Engineer: The target is a general stress protein from the Terrabacteria group.

Target sequence: MVTRSTFTPVADGDALDALWERSGAEPVVLFKHDPFCSISLVAYQEVANLGRDVAVVDVARAKALAKDVAKRTGVRHESPQVIVLRDGAAAWDASHWDITANAIADALADGPATP

Starting nanobody, numbered sequentially along the chain: QVQLVESGGGSVQAGGSLRLSCAASGYTGSNFVVGWFRQAPGKEREGVAALNSNGSNTYYADSVKGRFTVSLDNAKNTVYLQMNSLKPEDTALYYCAAHFFTDGGSGDYKDETYWGQGTQVTVSA

Structure prediction before any mutation:
């Protein structure tokens, strides 16, 4: 049985700040989704099957937030795109068809080794 | 030049079925993604269903899961949306949209999206 992800919309810069802070305690999955793009719909299903909490930026409607993410992470903006944040930095990213549940799960598992 | 032609819209009673078609012409490759979108009066356009060209990866909006099925006929370059158990809330203008990729590389894609003209679906209570 696959548990679906919980998608939490990122509403503003304060929400991004909270995600960056949270990334110091646990990895954060950030999904840049364009609901008007067929590639992003297919990616959405992959991210939904991950079974994790996922922060979602709607890049069609929140263009300023998408730019802010690119500025904070140094990762070139693409759509769709997933970024895994750890300790306030992009630890991993994927775009377009590289977005799969397995790849994201691997990135979440490949973080810093246990101390 | 790629063209998408939609067909199959019409009026039905609640509980009925319709099958929409999206036929592509002018594309000779084998790598693409197609999505179905709809827009009801006074509402924003929303994604309904999508699939990639190998058929292994599909998307359905929660509101249509179990009722709608998207499928592909490669021989005819046509994508279908089978809509069963239709509800008045499904009344909308339905569009198909496609991204076509150049041959030659995994992950390559053309940044253009092609849209059909839309086909009206009206579901009466």
């Amino acid at each position: 049985m696959v548990t679906r992800s919980t998608f939490t919309p990122v509403a503003d810069g304060d929400a991004l700040d909270a995600l960056w802070e949270r990334s110091g305690a646990e990895p954060v999955v950030l999904f840049k989704h364009d609901p008007f793009c067929s590639i992003s719909l297919v990616a959405y299903q992959e991210v939904a099957n991950l079974g994790r909490d996922v922060a979602v930026v709607d890049v069609a409607r929140a263009k300023a937030l998408a730019k802010d993410v690119a500025k904070r992470t140094g990762v070139r903006h693409e759509s769709p795109q997933v970024i895994v944040l750890r300790d306030g930095a992009a630890a991993w990213d994927a775009s377009h068809w590289d977005i799969t549940a397995n790849a994201i799960a691997d990135a979440l598992a490949d973080g810093p080794a246990t101390p | 030049q790629v063209q998408l032609v939609e067909s199959g819209g019409g009026s039905v009673q609640a509980g009925g079925s319709l099958r929409l078609s999206c036929a592509a012409s002018g594309y000779t490759g084998s790598n693409f993604v197609v999505g179905w979108f709809r827009q009801a009066p006074g509402k924003e356009r929303e994604g309904v269903a999508a699939l990639n060209s190998n058929g292994s990866n599909t998307y359905y909006a929660d509101s249509v899961k179990g009722r709608f099925t998207v499928s592909l006929d490669n021989a005819k370059n046509t994508v279908y949306l089978q809509m069963n158990s239709l509800k008045p809330e499904d009344t909308a203008l339905y569009y198909c949209a496609a991204h076509f990729f150049t041959d030659g590389g995994s992950g390559d894609y053309k940044d253009e999206t092609y849209w059909g003209q839309g086909t009206q679906v009206t579901v009466s209570a």

Analyst: Every structure and outcome here is a computed prediction, with no experimental confirmation.

Engineer: What does Val33 to Tyr in the binder's CDR1 do?

Analyst: Predicted affinity is higher. Valine rests against the target's Ser38, Ile39 and Trp97, and tyrosine keeps these while reaching Val42. The ring probably covers this largely hydrophobic patch better, although the binder's Arg45 loses target Phe36. This becomes the working design.

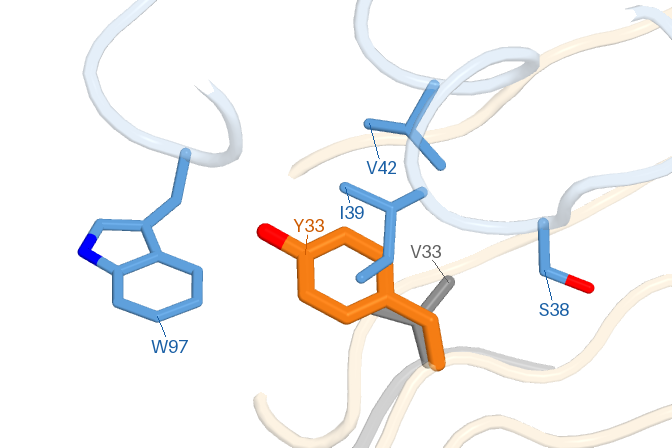
Val33 to Tyr beside target Ser38, Ile39, Val42 and Trp97, with the old side chain gray, the new one orange and the target blue. Only one of the repeated predictions is pictured each time, with dashes for its possible hydrogen bonds; the discussion ignores those that don't recur across predictions.

Engineer: And Leu51 to Asp in CDR2, with Tyr109 to His in CDR3?

Analyst: That variant is expected to be a weaker binder. Position 51 only grazes target Val42 either way. Tyr109 lies against the target's His96 and Trp97, whereas histidine merely brushes Ser79. Losing that aromatic contact may matter, but so may the new charge at 51.

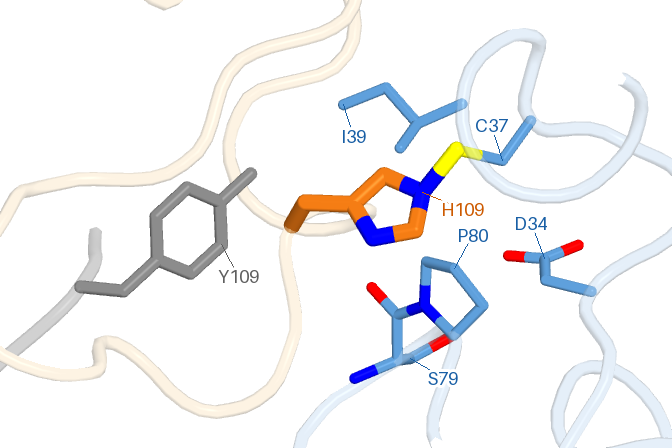
Tyr109 to His near target Cys37, Ile39 and Ser79, with the old binder laid onto the new pose.

Engineer: What about Tyr33 to Trp with Gly35 to Ser, both in CDR1?

Analyst: Predicted affinity is far lower, and no reliable binding arrangement emerges. Tryptophan may be too bulky for the tyrosine's site, or serine may crowd the backbone hydrogen bond between Gly35 and target Ser38. Tyrosine and glycine stay.

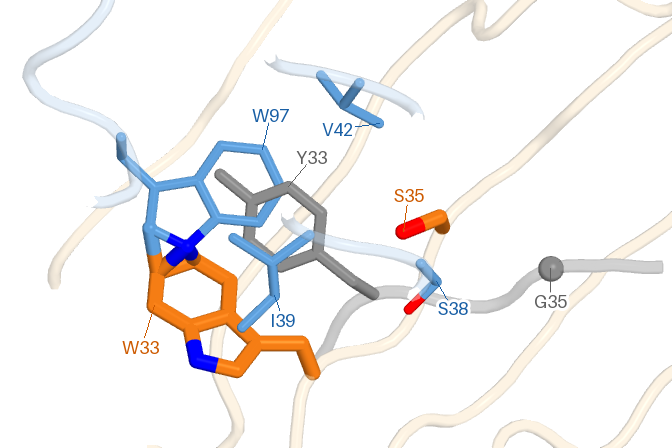
Tyr33 to Trp and Gly35 to Ser, with target Ser38, Ile39, Val42 and Trp97.

Engineer: In CDR3, how do Phe101 to Glu and Asp111 to Thr fare?

Analyst: The pair is predicted to be deleterious. Phenylalanine sits against the target's Ile39 and Trp97, while glutamate hardly reaches Trp97, and a charge plausibly suits that greasy surface poorly. Thr111 adds only a glancing contact with target Ile39. The binder's His99 gains a hydrogen bond to target Ser38, apparently without compensating.

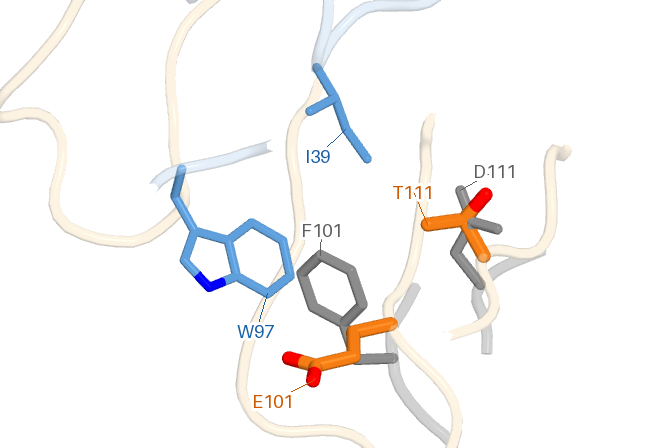
Phe101 to Glu and Asp111 to Thr, with target Ile39 and Trp97.

Engineer: Suppose we combine Gly35 to Leu with Asn57 to Tyr in CDR2?

Analyst: It is predicted to bind more weakly, and in a different pose. Leu35 meets the target's Phe36 and Leu41 in place of the backbone bond to Ser38. Tyr57 leaves target Val42 for Leu41 and Tyr44 and hydrogen-bonds to His33. The added bulk may force this rearrangement, so neither mutation is kept.

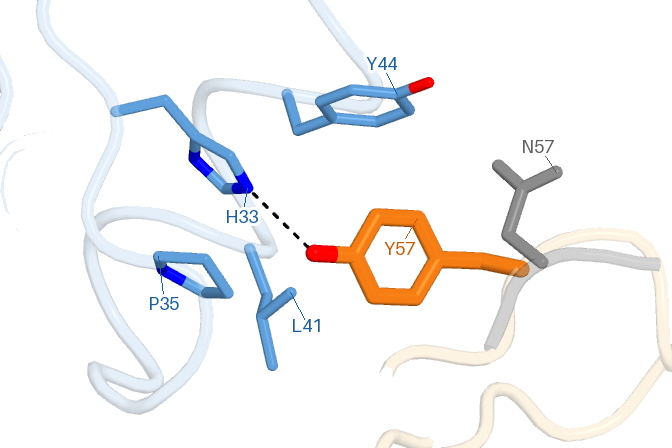
Asn57 to Tyr near target His33, Pro35, Leu41 and Tyr44, with the old binder laid onto the new pose.

Engineer: What happens with Asn57 to Arg and Phe101 to Gln?

Analyst: This is expected to be a stronger binder. Arginine keeps asparagine's contact with target Val42, and is long enough to add a salt bridge to Glu46 and a hydrogen bond to the Trp97 backbone. Gln101 gives up target Ile39, stays against Trp97 and hydrogen-bonds to His96. The binder's Asp108 also pairs with target Arg76. These polar links plausibly explain the gain, though the credit cannot be divided. Both mutations enter the working design.

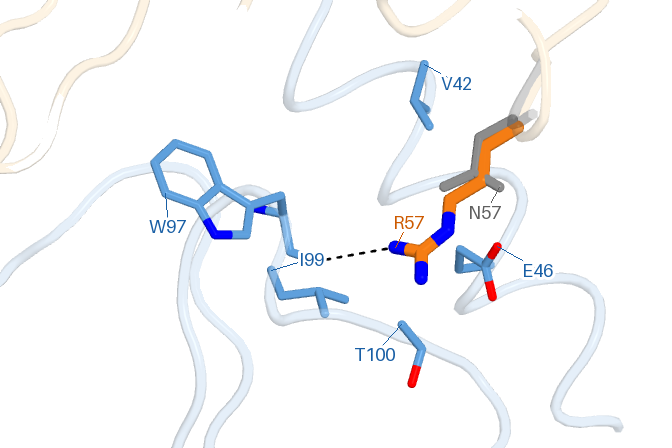
Asn57 to Arg, with target Val42, Glu46, Trp97, Ile99 and Thr100.

Engineer: How about Asn52 to Gln and Tyr59 to Met, in CDR2?

Analyst: Predicted affinity is much lower. Position 52 stays marginal to the interface. Tyr59 spans Leu41, Tyr44 and Gln45 on the target's helix, and methionine loses Tyr44, perhaps for lack of a broad ring. The salt bridge between binder Asp108 and target Arg76 also disappears.

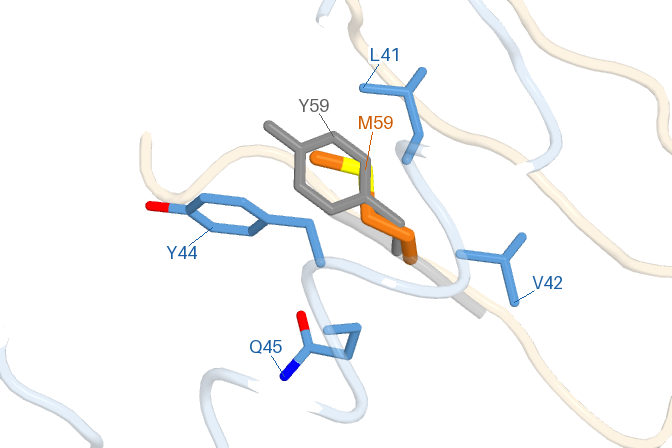
Tyr59 to Met, with target Leu41, Val42, Tyr44 and Gln45.

Engineer: And Ala50 to Tyr, also in CDR2, with Arg57 to Asp?

Analyst: That is predicted to be strongly deleterious, with no dependable pose. Ala50 nestles against the target's Ser38 and Leu41, where a ring may not fit. Aspartate would replace the salt bridge with a like charge near target Glu46. Either could be responsible.

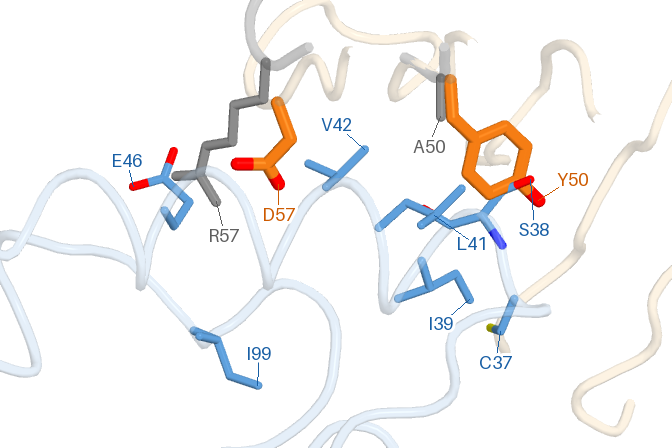
Ala50 to Tyr and Arg57 to Asp laid onto the earlier pose, near target Ser38, Leu41, Val42 and Glu46.

Engineer: What does Ala50 to Tyr do alone?

Analyst: It is predicted to bind far more weakly, so this mutation suffices for a large loss. Tyrosine adds target Val42 to alanine's contacts, but the binder's Tyr33 and Gly35 both lose target Ser38, and its Tyr59 loses target Tyr44. The ring seems to wedge its neighbors away from the helix.

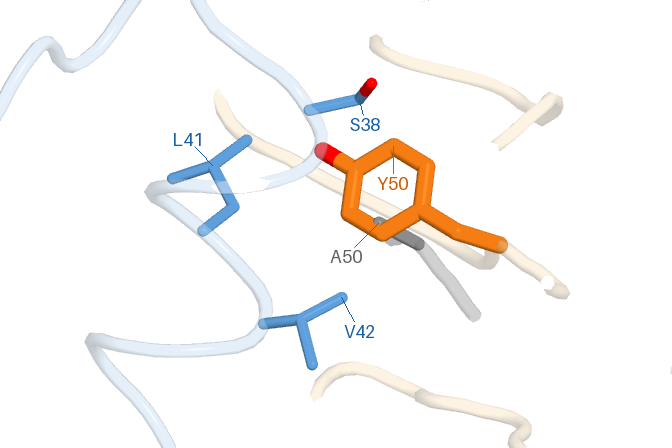
Ala50 to Tyr, with target Ser38, Leu41 and Val42.

Engineer: What comes of Tyr59 to Asn with Tyr109 to Leu?

Analyst: The variant is expected to be a much weaker binder, and its placement is uncertain. It removes one ring from the target's Leu41, Tyr44 and Gln45 and another from Trp97. Smaller side chains probably cover those surfaces less well.

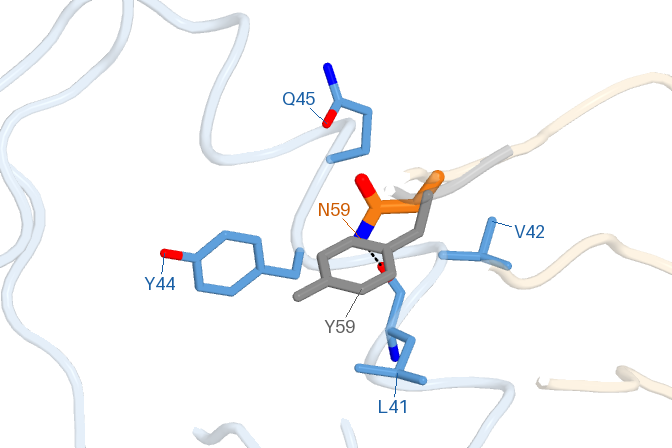
Tyr59 to Asn, with target Leu41, Val42, Tyr44 and Gln45.

Engineer: How do Gln101 to Leu and Asp108 to Tyr compare, both in CDR3?

Analyst: Together they are predicted to be beneficial. Leucine gives up the hydrogen bond to target His96 and the contact with Trp97, but stays against His96 and reaches Ile39. Tyr108 rests against target Arg76 in place of aspartate's salt bridge. Nonpolar contact may outweigh the lost polar links, though neither mutation is isolated. The working design takes both.

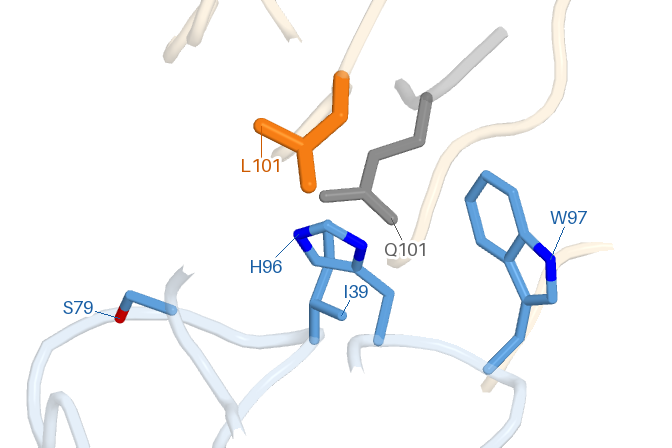
Gln101 to Leu, with target Ile39, Ser79, His96 and Trp97.

Engineer: What about Arg57 to Phe with Tyr109 to Phe?

Analyst: Predicted affinity is far lower, and the complex has no trustworthy arrangement. Phenylalanine cannot reproduce arginine's bonds to target Glu46 and the Trp97 backbone. That looks more disruptive than removing a hydroxyl from Tyr109, which lies against target His96, but the effects are not separated.

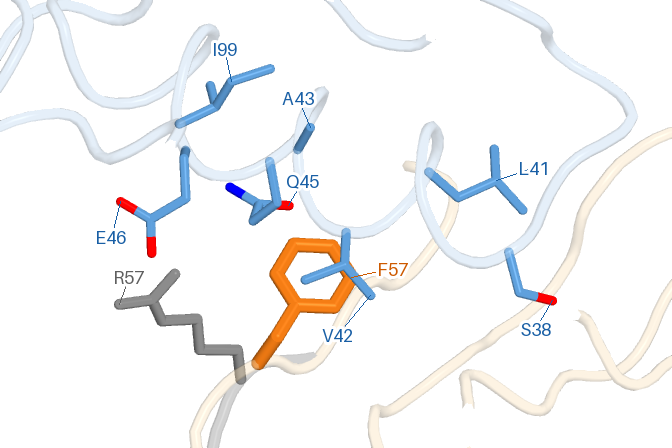
Arg57 to Phe laid onto the earlier pose, near target Val42, Gln45, Glu46 and Ile99.

Engineer: And Ala50 to Val with Tyr59 to Gln?

Analyst: This is predicted to bind much more weakly, with no convincing pose. Both positions normally touch target Leu41. Branched valine may crowd the helix, while glutamine lacks the ring that covers it.

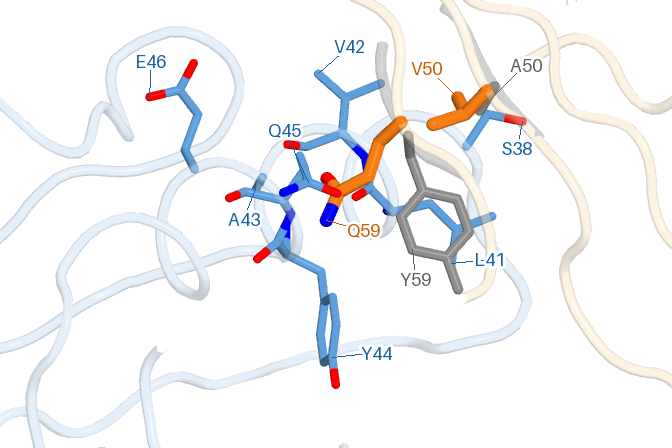
Ala50 to Val and Tyr59 to Gln laid onto the earlier pose, near target Ser38, Leu41, Tyr44 and Gln45.

Engineer: What does Tyr59 to Asp do by itself?

Analyst: It is predicted to be strongly deleterious, leaving the binder without a reliable position. A short, charged side chain is probably a poor substitute for a ring against the target's Leu41 and Tyr44. This ties a large loss to position 59 alone.

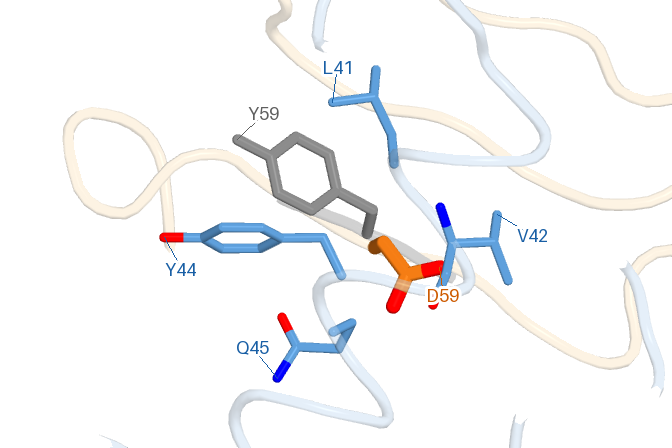
Tyr59 to Asp laid onto the earlier pose, near target Leu41, Val42, Tyr44 and Gln45.

Engineer: How does Val34 to Ala in CDR1 fare with His99 to Val in CDR3?

Analyst: Predicted affinity is lower. Position 34 just skims target Ser38 in both forms. His99 hydrogen-bonds to the target's Ser38 and the backbone of Phe36 and Ser38. Valine retains its contacts with target Cys37, Ser38 and Ile39 but none of those bonds, a likely cost. Trimming Val34 might also loosen the binder's core.

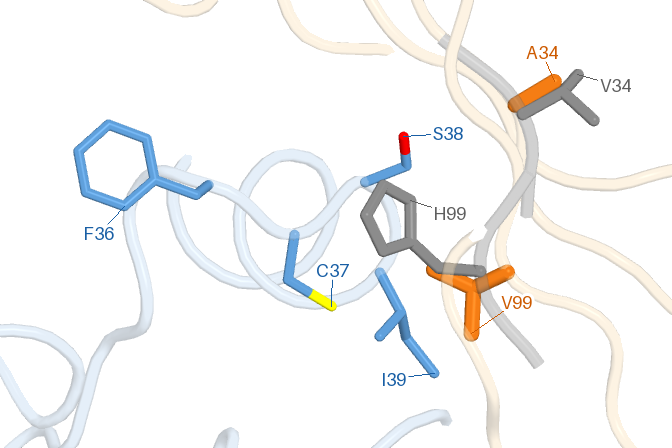
His99 to Val and Val34 to Ala, with target Phe36, Cys37, Ser38 and Ile39.

Engineer: What about Ala50 to Lys?

Analyst: That is expected to be a far weaker binder, and no credible pose results. The snug space beside the target's Ser38 and Leu41 seems to offer neither room for lysine nor a partner for its charge.

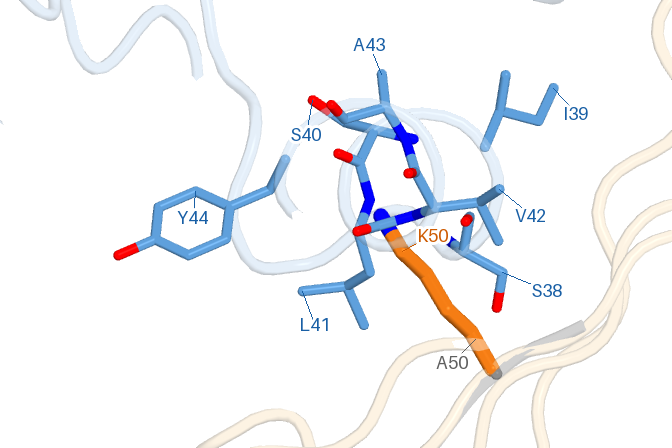
Ala50 to Lys laid onto the earlier pose, near target Ser38, Ile39, Leu41 and Val42.

Engineer: And Ala50 to Val with Ser106 to Asp in CDR3?

Analyst: It is predicted to bind more weakly. Serine scarcely reaches target Arg76, and aspartate forms a salt bridge with it. However, Val50 loses target Leu41, and the binder's Tyr59 shifts from target Gln45 to Val42. Even modest bulk at 50 may disturb the fit, so alanine and serine stay.

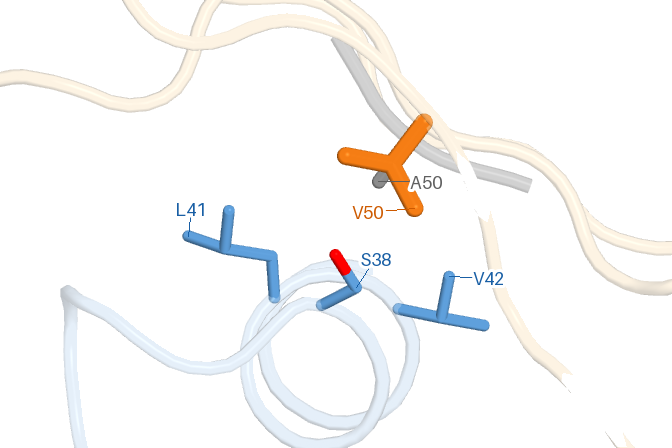
Ala50 to Val, with target Ser38, Leu41 and Val42.

Engineer: What follows from Tyr33 to Leu?

Analyst: Predicted affinity is much lower. Leucine touches the same target residues as tyrosine, so its own contacts do not explain the drop. The binder's Ala50 loses target Leu41 and its Tyr59 loses target Gln45, suggesting that the ring helps seat the surrounding interface.

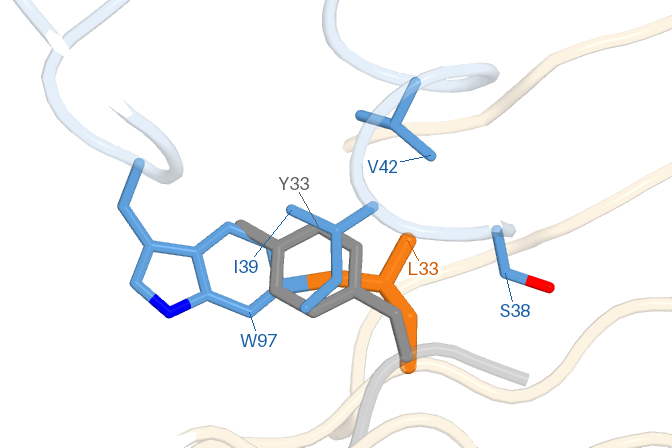
Tyr33 to Leu, with target Ser38, Ile39, Val42 and Trp97.

Engineer: And Phe100 to Leu in CDR3?

Analyst: The mutation is predicted to be deleterious. Phenylalanine only brushes target Ile39, and leucine makes no consistent contact. Meanwhile the binder's Tyr33 hydrogen-bonds to target Trp97 but loses Ser38 and Val42, so Phe100 may act indirectly by supporting the loops.

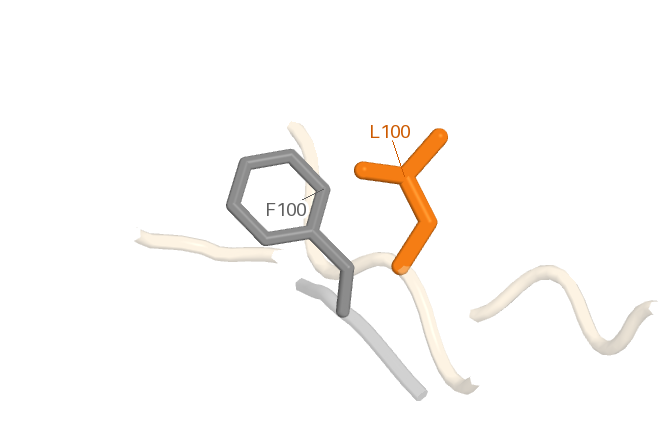
Phe100 to Leu, with no target residue close enough to be drawn.

Engineer: Which design is best overall?

Analyst: The working design with Tyr33, Arg57, Leu101 and Tyr108. It is predicted to bind far more tightly than the start, with a confidently modelled interface.

Its sequence: QVQLVESGGGSVQAGGSLRLSCAASGYTGSNFYVGWFRQAPGKEREGVAALNSNGSRTYYADSVKGRFTVSLDNAKNTVYLQMNSLKPEDTALYYCAAHFLTDGGSGYYKDETYWGQGTQVTVSA

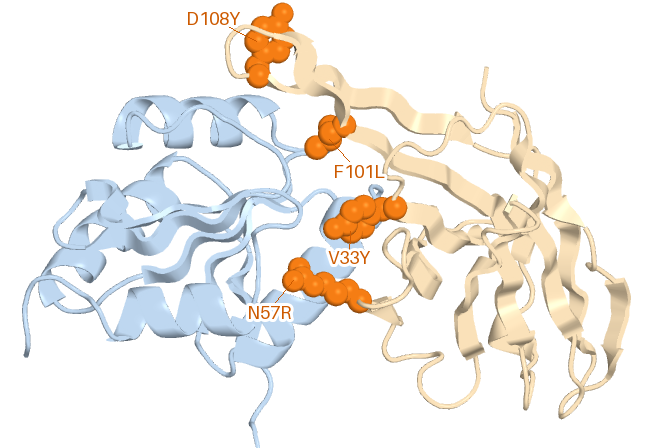
The final complex, with the target pale blue, the binder pale orange and the side chains that differ from the start as orange spheres.

Engineer: What does this target want from a binder?

Analyst: The predictions favor a close fit along the target's helix from Ser38 to Glu46 and the nearby His96 and Trp97. On the binder, that means tyrosines at 33 and 59 to cover the hydrophobic surface, alanine at 50, and probably glycine at 35 to let the backbone approach target Ser38. Framework Phe37, never varied, meets the target's Phe36, Cys37 and Leu41.

Paired mutations give less certain support for arginine at 57 facing target Glu46, histidine at 99 bonding around target Ser38, leucine at 101 against target Ile39, and tyrosines at 108 and 109 beside target Arg76 and His96. Binder Phe100 is favored despite little direct contact.

The predictions disfavor bulk at binder positions 35 and 50, replacing the rings at 33 and 59, and acidic side chains at 57, 59 or 101. A new contact or salt bridge is not expected to be enough if it unsettles the fit along the helix.